# Fitting a nanobody to a PUB domain

A surface that mixes charged side chains with small hydrophobic patches poses a chemical problem: a binder must cover the nonpolar parts without stranding polar groups away from water. The target here, a PUB domain-containing protein from Chlamydomonadales, presented such a surface across helices, strands and loops. Every structure and binding effect described below was predicted by computation, not measured.

Target: MGYGGYVSAKLPPAKPSEVEAAVQAVKSMEAVEMIHKLVYNCAVQPKEDKYRKVRLANPKVKAILGDTPGAVDAMTALGWSLEEADGEPVLVVPAGKFLNMQQVRVVEAARDKLAKELKDAQRHNNASSLLA

Starting nanobody: QVKLEESGGGLVQAGGSLRLSCAASGRSISTYDVGWFRQTPGKERELVAAISSDGDYIHYADSVKGRFTISRDNAKSTVYLQMNSLKPEDTAVYYCAATDDIYGPNYWGPGTQVTVSS

Modelled complex:
């Protein structure tokens, strides 16, 4: 039984609450959506090596992940390792490690939680605007 | 492959302005996300500003917010960095980088020197 093609036959990975907390610490919707895309592509196509490496010198990746507080830490909690290749920082899923739909669902839950937080903040701002 | 060339660098007094251009050839810039990076000797390249291919997403480093403006003109296959209120700490080689695939390589220009005198 598995999601995304490959699932470890061994013990479950790291405790979900620690991974969940790391992803929930990311307070940029843009960053959470990029994390979702990166994790999803890696999980559903586990044999495609290109999805196992994310270059932090890519301008969009740098702006959205590299420069967003907590985003690189969230990626490492989800199973990526921060390394260096050819003089650039990269996030790599190590050989022998595979992501699956469990990581994807953790990110989706964090995205939904953040979306609710942003909607609640918008209602507060609208109420304040009416009083001004 | 897309080939990039920066221009518009030079020497300017603090408080002055420069406009950098990143011209693309070989392929149109229109499908590329583009970033401006800068580098001083002994330091890693730092992202200064980025603009998505459709122009809807723009990012600035905190150190340049309110002073620099990135824009694109796809008809001229060019991305610009307008640099106002320049400071000596803005002195660096400025590189443009483009990518059309988050998983693919950056294509870099050769860089242009910006020197801001006090």
């Amino acid at each position: 039984m598995g999601y995304g093609g490959y699932v470890s036959a061994k013990l479950p990975p790291a405790k979900p609450s620690e991974v969940e907390a790391a992803v929930q610490a990311v307070k940029s919707m843009e960053a959470v959506e990029m994390i979702h895309k990166l994790v999803y592509n890696c999980a559903v196509q586990p044999k495609e090596d290109k999805y196992r490496k994310v270059r932090l010198a890519n301008p969009k990746v740098k702006a959205i992940l590299g420069d967003t507080p907590g985003a690189v830490d969230a990626m490492t909690a989800l199973g990526w390792s921060l390394e260096e290749a050819d003089g650039e920082p990269v996030l790599v899923v190590p050989a022998g490690k595979f992501l699956n739909m469990q990581q994807v669902r953790v990110v989706e839950a964090a995205r939904d939680k953040l979306a609710k937080e942003l909607k609640d903040a918008q209602r507060h701002n609208n109420a304040s605007s009416l009083l001004a | 492959q897309v080939k990039l060339e920066e221009s518009g660098g030079g020497l300017v007094q603090a408080g002055g302005s420069l406009r950098l251009s990143c011209a693309a050839s070989g392929r149109s810039i229109s499908t590329y996300d583009v970033g401006w990076f800068r580098q001083t000797p002994g330091k890693e390249r730092e992202l200064v500003a980025a603009i998505s291919s459709d122009g809807d997403y723009i990012h600035y480093a905190d150190s340049v917010k309110g002073r620099f403006t990135i824009s694109r003109d796809n008809a001229k296959s060019t991305v610009y960095l307008q640099m106002n209120s320049l400071k000596p700490e803005d002195t660096a080689v400025y590189y443009c980088a483009a990518t059309d695939d988050i998983y693919g390589p950056n294509y870099w220009g050769p860089g242009t020197q910006v020197t801001v005198s006090s």

Residues are numbered sequentially along each chain, not by an antibody scheme. All mutations were in the nanobody, and each step was compared with the working design, initially the starting sequence.

## Step 1: T99S+I102A

T99S+I102A shortened two CDR3 side chains. Neither had known contacts, because the starting nanobody could not be placed reliably on the target. The calculation disfavored the pair. Its placement was also uncertain, leaving no structural explanation.

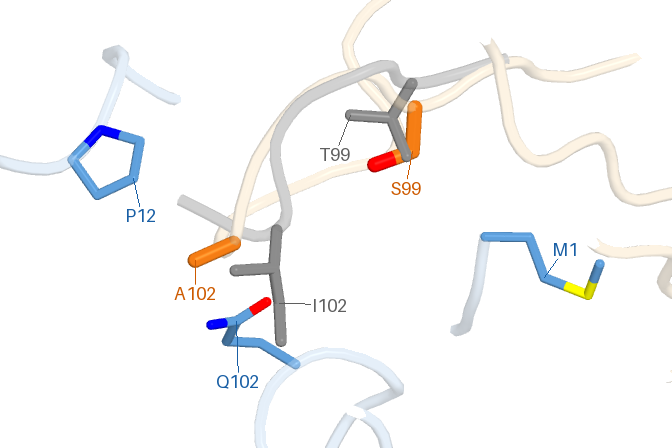
I102A and T99S near target M1, P12 and Q102, with the old binder laid onto the new pose (old side chains gray, new ones orange, target residues blue). Dashes in these pictures mark polar contacts in a single prediction; the text follows the consensus of the predictions, so the two can differ.

## Step 2: Y57W+P105Y

Y57W+P105Y enlarged a CDR2 ring and replaced a CDR3 proline, both without established partners. This variant was disfavored, and again no dependable binding geometry emerged.

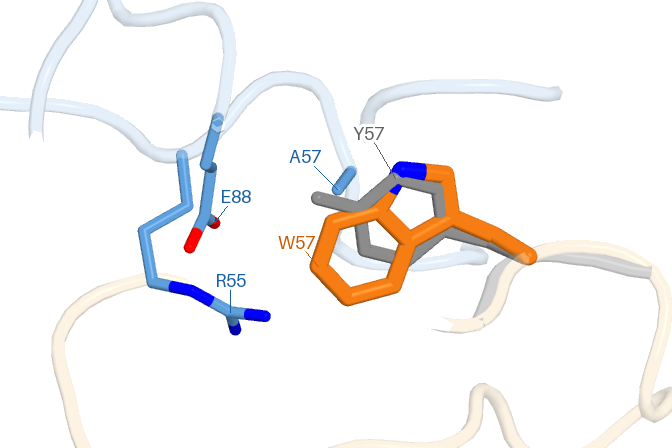
Y57W with target R55, A57 and E88, the old binder laid onto the new pose.

## Step 3: Y57N+Y103A

Y57N+Y103A removed tyrosines from CDR2 and CDR3, whose contacts were likewise unknown. The calculation disfavored the change, and the complex remained too uncertain to show why.

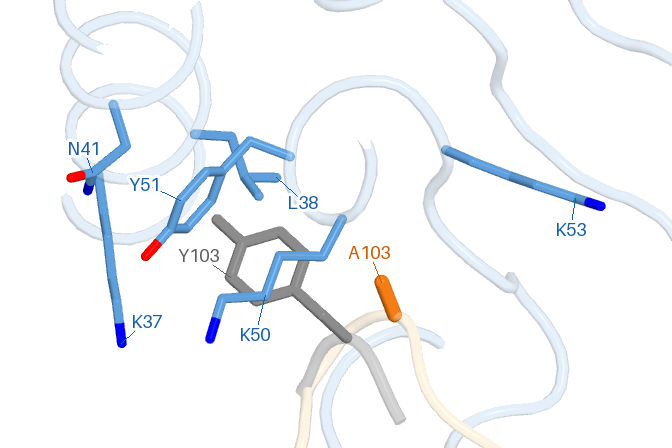
Y103A with target L38, N41, K50 and Y51.

## Step 4: T99A+I102V

T99A+I102V trimmed the same two unplaced residues as step 1. It was strongly favored and became the working design.

A credible complex appeared, with nanobody V102 against target V61 and nanobody A99 grazing target N58 and P59. Losing the hydroxyl at 99 while keeping a branched side chain at 102 may have suited this largely nonpolar patch, though their contributions could not be separated.

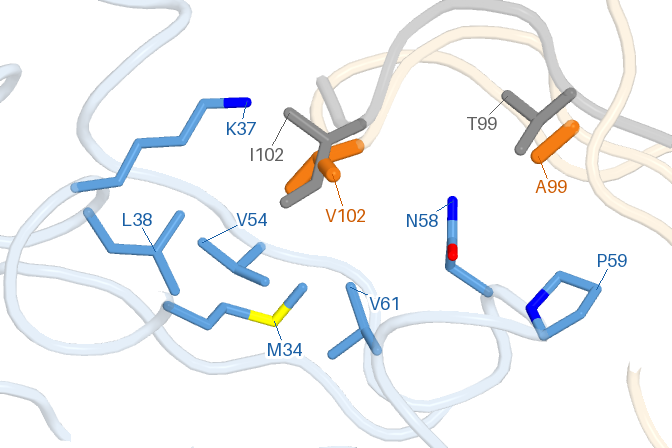
I102V and T99A with target N58, P59 and V61.

## Step 5: I29L+Y57F

I29L+Y57F changed a CDR1 residue with no consistent target contact and a tyrosine lying against target E30, A63 and I64. The calculation favored the pair, and both were kept.

Nanobody F57 retained those partners, while L29 still had none. Nanobody A50 and W108 gained contact with target P59 and A57, respectively. A ring without a hydroxyl may better suit the nonpolar helix residues, but an indirect effect of L29 was also possible.

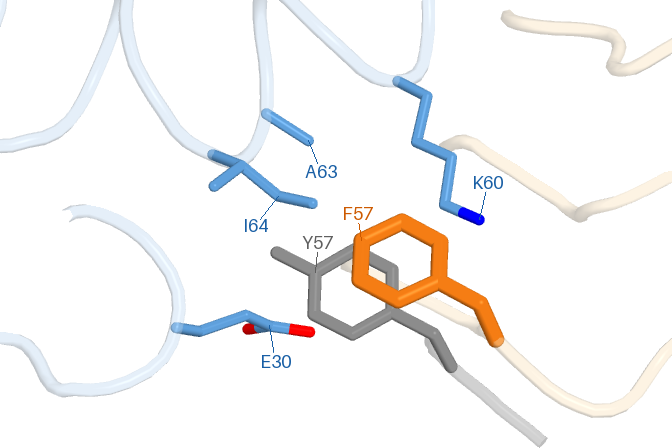
Y57F with target E30, K60, A63 and I64.

## Step 6: V34P+F57L

In V34P+F57L, the CDR1 valine had brushed target P59, and the phenylalanine had covered target E30, A63 and I64. The result was strongly disfavored.

Nanobody P34 still brushed P59, but L57 reached only I64. Nanobody H59 gained a hydrogen bond to target D67, while N106 lost its bond to target E88. Leucine probably covered too little helix, and proline may have distorted the nanobody backbone.

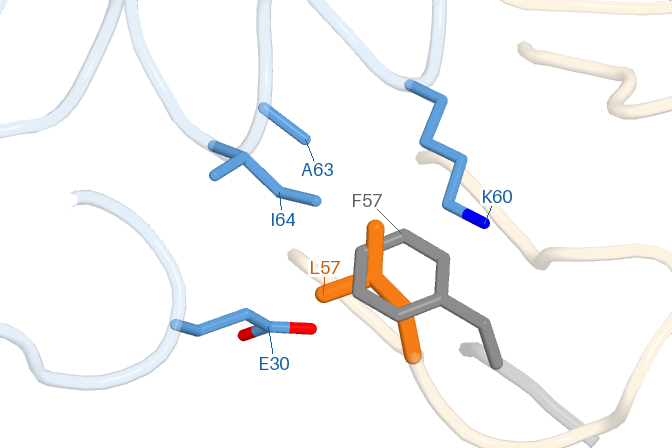
F57L with target E30, K60, A63 and I64.

## Step 7: A97I+G104S

A97I+G104S enlarged two CDR3 residues that only skimmed target P59 and R55, respectively. Favored by the calculation, both entered the working design.

Nanobody I97 now rested against the proline, while S104 remained marginal. New hydrogen bonds joined nanobody R45 to the target G87 backbone, and the backbones of nanobody V102 and target R55, although nanobody F57 left target E30. Isoleucine plausibly filled a gap, and serine may have steadied the loop.

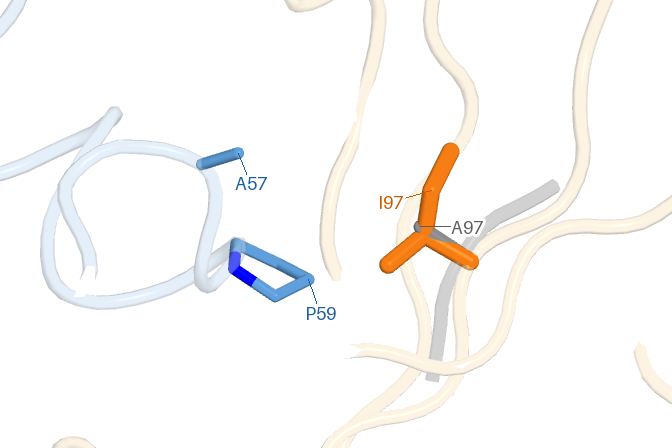
A97I with target A57 and P59.

## Step 8: V34S+N106K

V34S+N106K replaced the valine at the edge of target P59 and a CDR3 asparagine hydrogen-bonded to target E88. The calculation strongly disfavored it.

Nanobody K106 formed a salt bridge with E88 and touched target A57, while S34 stayed peripheral. However, nanobody R45 lost its bond to target G87, and P105 left target R55. An exposed salt bridge may have repaid little of that disruption.

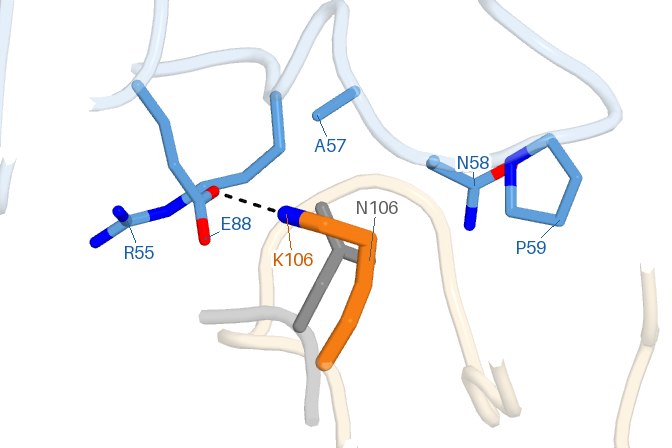
N106K with target R55, A57, N58 and E88.

## Step 9: F57Q+P105Y

F57Q+P105Y altered the ring now lying across target K60, A63 and I64, and the proline against target R55. This combination was heavily disfavored.

The nanobody could no longer be placed reliably. Losing a hydrophobic ring or a loop-stiffening proline could have been responsible.

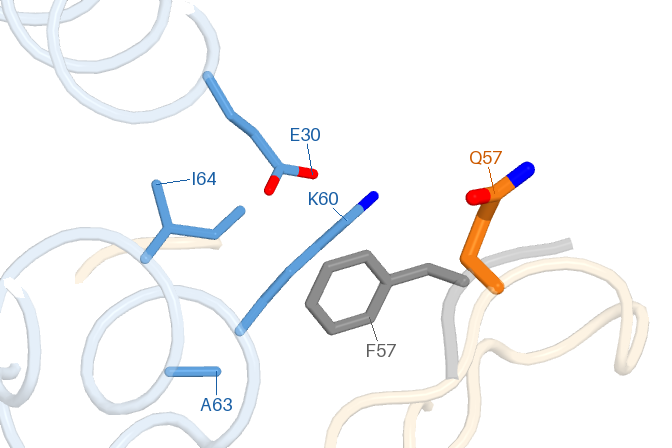
F57Q with target E30, K60, A63 and I64, the variant laid onto the earlier design's pose.

## Step 10: P105F+N106D

P105F+N106D changed the neighbors that contacted target R55 and E88, respectively. The calculation disfavored them by a wide margin.

Nanobody F105 only grazed R55, and D106 had no lasting partner. The hydrogen bonds from nanobody R45 and V102 also disappeared. Aspartate was probably repelled by target E88, while losing proline may have loosened CDR3.

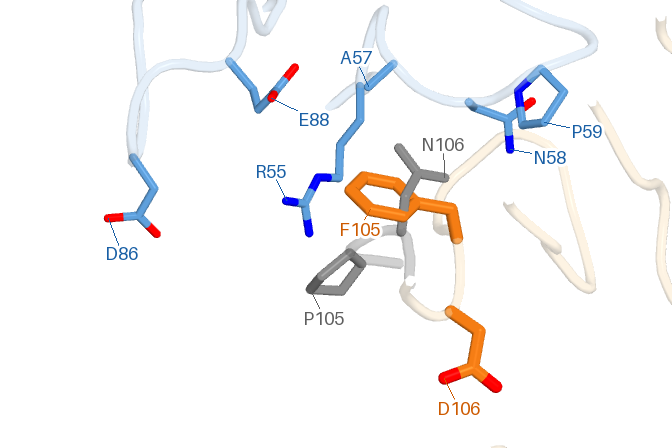
N106D and P105F with target R55, N58, D86 and E88.

## Step 11: V102P+N106D

V102P+N106D paired the same replacement of E88's partner with a change to the valine that touched target V61 and bonded to the target R55 backbone. It was disfavored.

Nanobody P102 kept the backbone bond but met target L38 instead of V61. D106 left E88 for a hydrogen bond to the target N58 backbone, again consistent with repulsion. Nanobody Y103 and P105 lost interactions with target R55, suggesting a shifted loop.

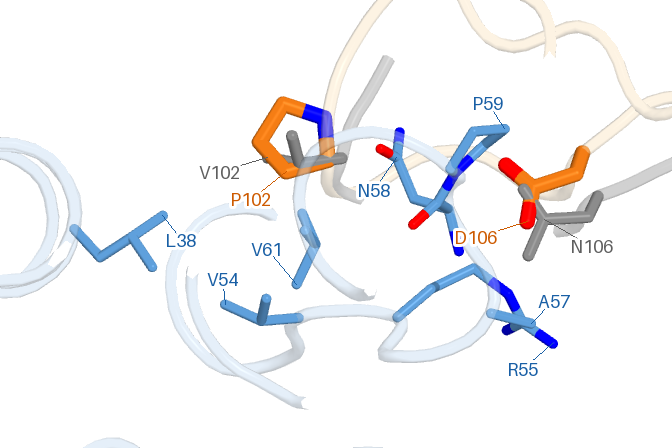
V102P and N106D with target L38, R55, N58 and V61.

## Step 12: H59K+Y103L

H59K+Y103L replaced a CDR2 histidine touching target A63 and a well-connected tyrosine. Nanobody Y103 had nestled among target L38, K50, Y51 and V54, with hydrogen bonds to N41 and, through backbone, R55. The pair was strongly disfavored.

Nanobody K59 added a salt bridge to target E30, but L103 retained only target Y51, and V102 lost its backbone bond. Leucine lacks tyrosine's reach and hydroxyl, which likely outweighed the new charge pair.

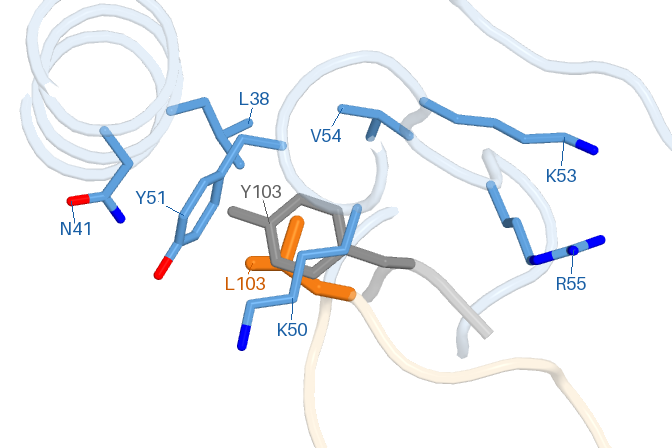
Y103L with target L38, N41, K50, Y51 and V54.

## Step 13: F57S+N106L

F57S+N106L removed both the ring over target K60, A63 and I64 and the amide bonded to target E88. The calculation came down strongly against it.

Nanobody S57 merely brushed target E30, while L106 settled against target R55, A57 and N58. Nanobody S104 gained a backbone hydrogen bond to R55, but R45 and V102 lost their bonds. Serine was probably too small for the helix patch, and leucine's side chain could not donate a hydrogen bond.

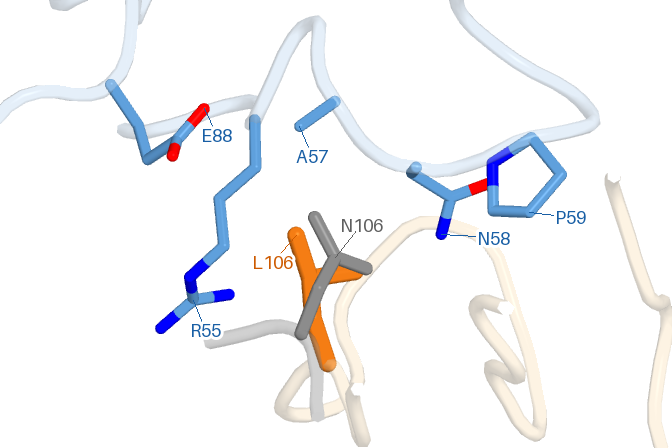
N106L with target R55, A57, N58 and E88.

## Step 14: F57Y+N106Q

F57Y+N106Q restored the hydroxyl to the ring on the target helix and lengthened the amide that met target E88. It too was strongly disfavored.

Nanobody Y57 kept the ring's partners and added target E30. Q106 abandoned E88 for target R55, A57 and N58, and nanobody R45 lost its bond to target G87. With the ring's contacts preserved, the longer amide seemed the likelier cause, though step 5 also hinted at a cost for tyrosine.

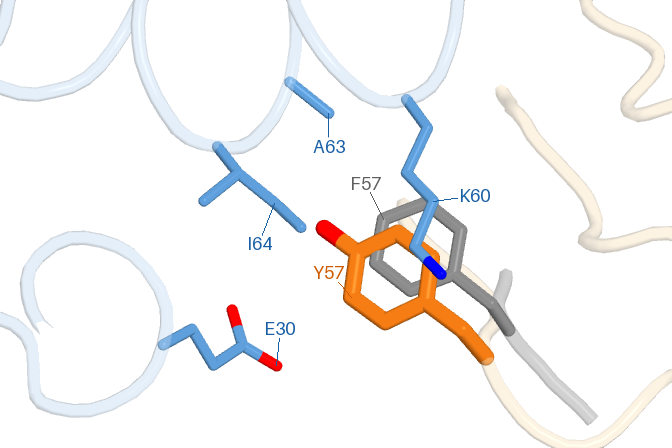
F57Y with target E30, K60, A63 and I64.

## Step 15: V34I+S104D

V34I+S104D changed residues in slight contact with target P59 and R55, respectively. The calculation disfavored this variant.

Both contacts stayed slight, and nanobody D104 formed no salt bridge. Nanobody V102, Y103 and P105 all lost interactions with target R55. The mutated residues' own contacts did not explain this, but CDR3 may have shifted.

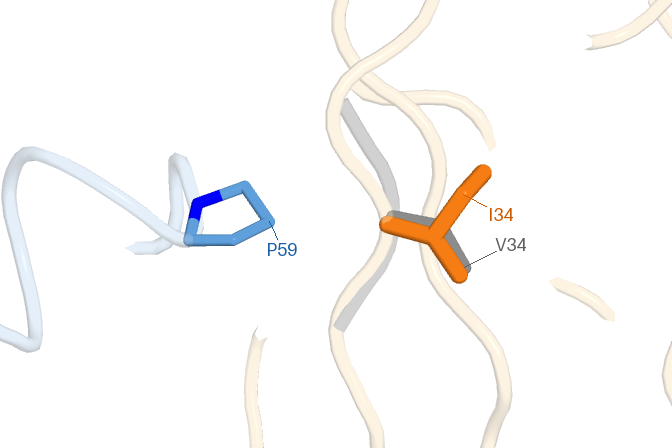
V34I beside target P59.

## Step 16: F57Q+N106R

F57Q+N106R put glutamine in place of the ring on the target helix and arginine in place of target E88's partner. The pair was sharply disfavored.

No trustworthy complex remained. Step 9 shared both F57Q and this result, casting suspicion on glutamine without isolating it.

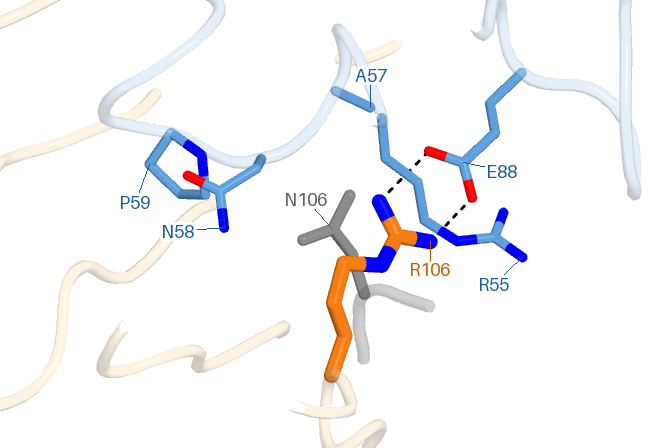
N106R with target R55, A57, N58 and E88.

## What the target wants from a binder

The best design overall came from step 7. It carried I29L+Y57F+A97I+T99A+I102V+G104S, had a confidently modelled interface, and was strongly favored over the start.

Final nanobody: QVKLEESGGGLVQAGGSLRLSCAASGRSLSTYDVGWFRQTPGKERELVAAISSDGDFIHYADSVKGRFTISRDNAKSTVYLQMNSLKPEDTAVYYCIAADDVYSPNYWGPGTQVTVSS

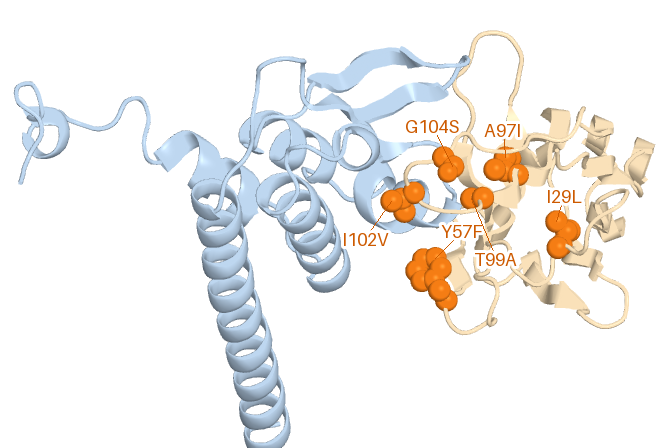
The final complex, with the target pale blue, the nanobody pale orange and side chains differing from the start as orange spheres.

Mutations always came in pairs, so preferences at single positions were inferred. In CDR3, the predictions favored hydrophobic I97 against target P59, small A99, and compact V102 against target V61. They favored Y103 for its ring among target L38, K50, Y51 and V54 and its hydrogen bond to N41. Nanobody P105 beside target R55 and the short, neutral amide of N106 at target E88 completed the loop's preferred arrangement.

In CDR2, they favored the aromatic F57 across target K60, A63 and I64. The nanobody framework also contributed, with F37, L47 and W108 against target A57, K62 and A63, and R45 bonded to the target G87 backbone.

The predictions argued against losing the rings at nanobody positions 57 and 103, placing large aromatics at 105, and lengthening or charging 106. New salt bridges did not rescue variants that lost packing or the backbone hydrogen bonds around target R55 and G87.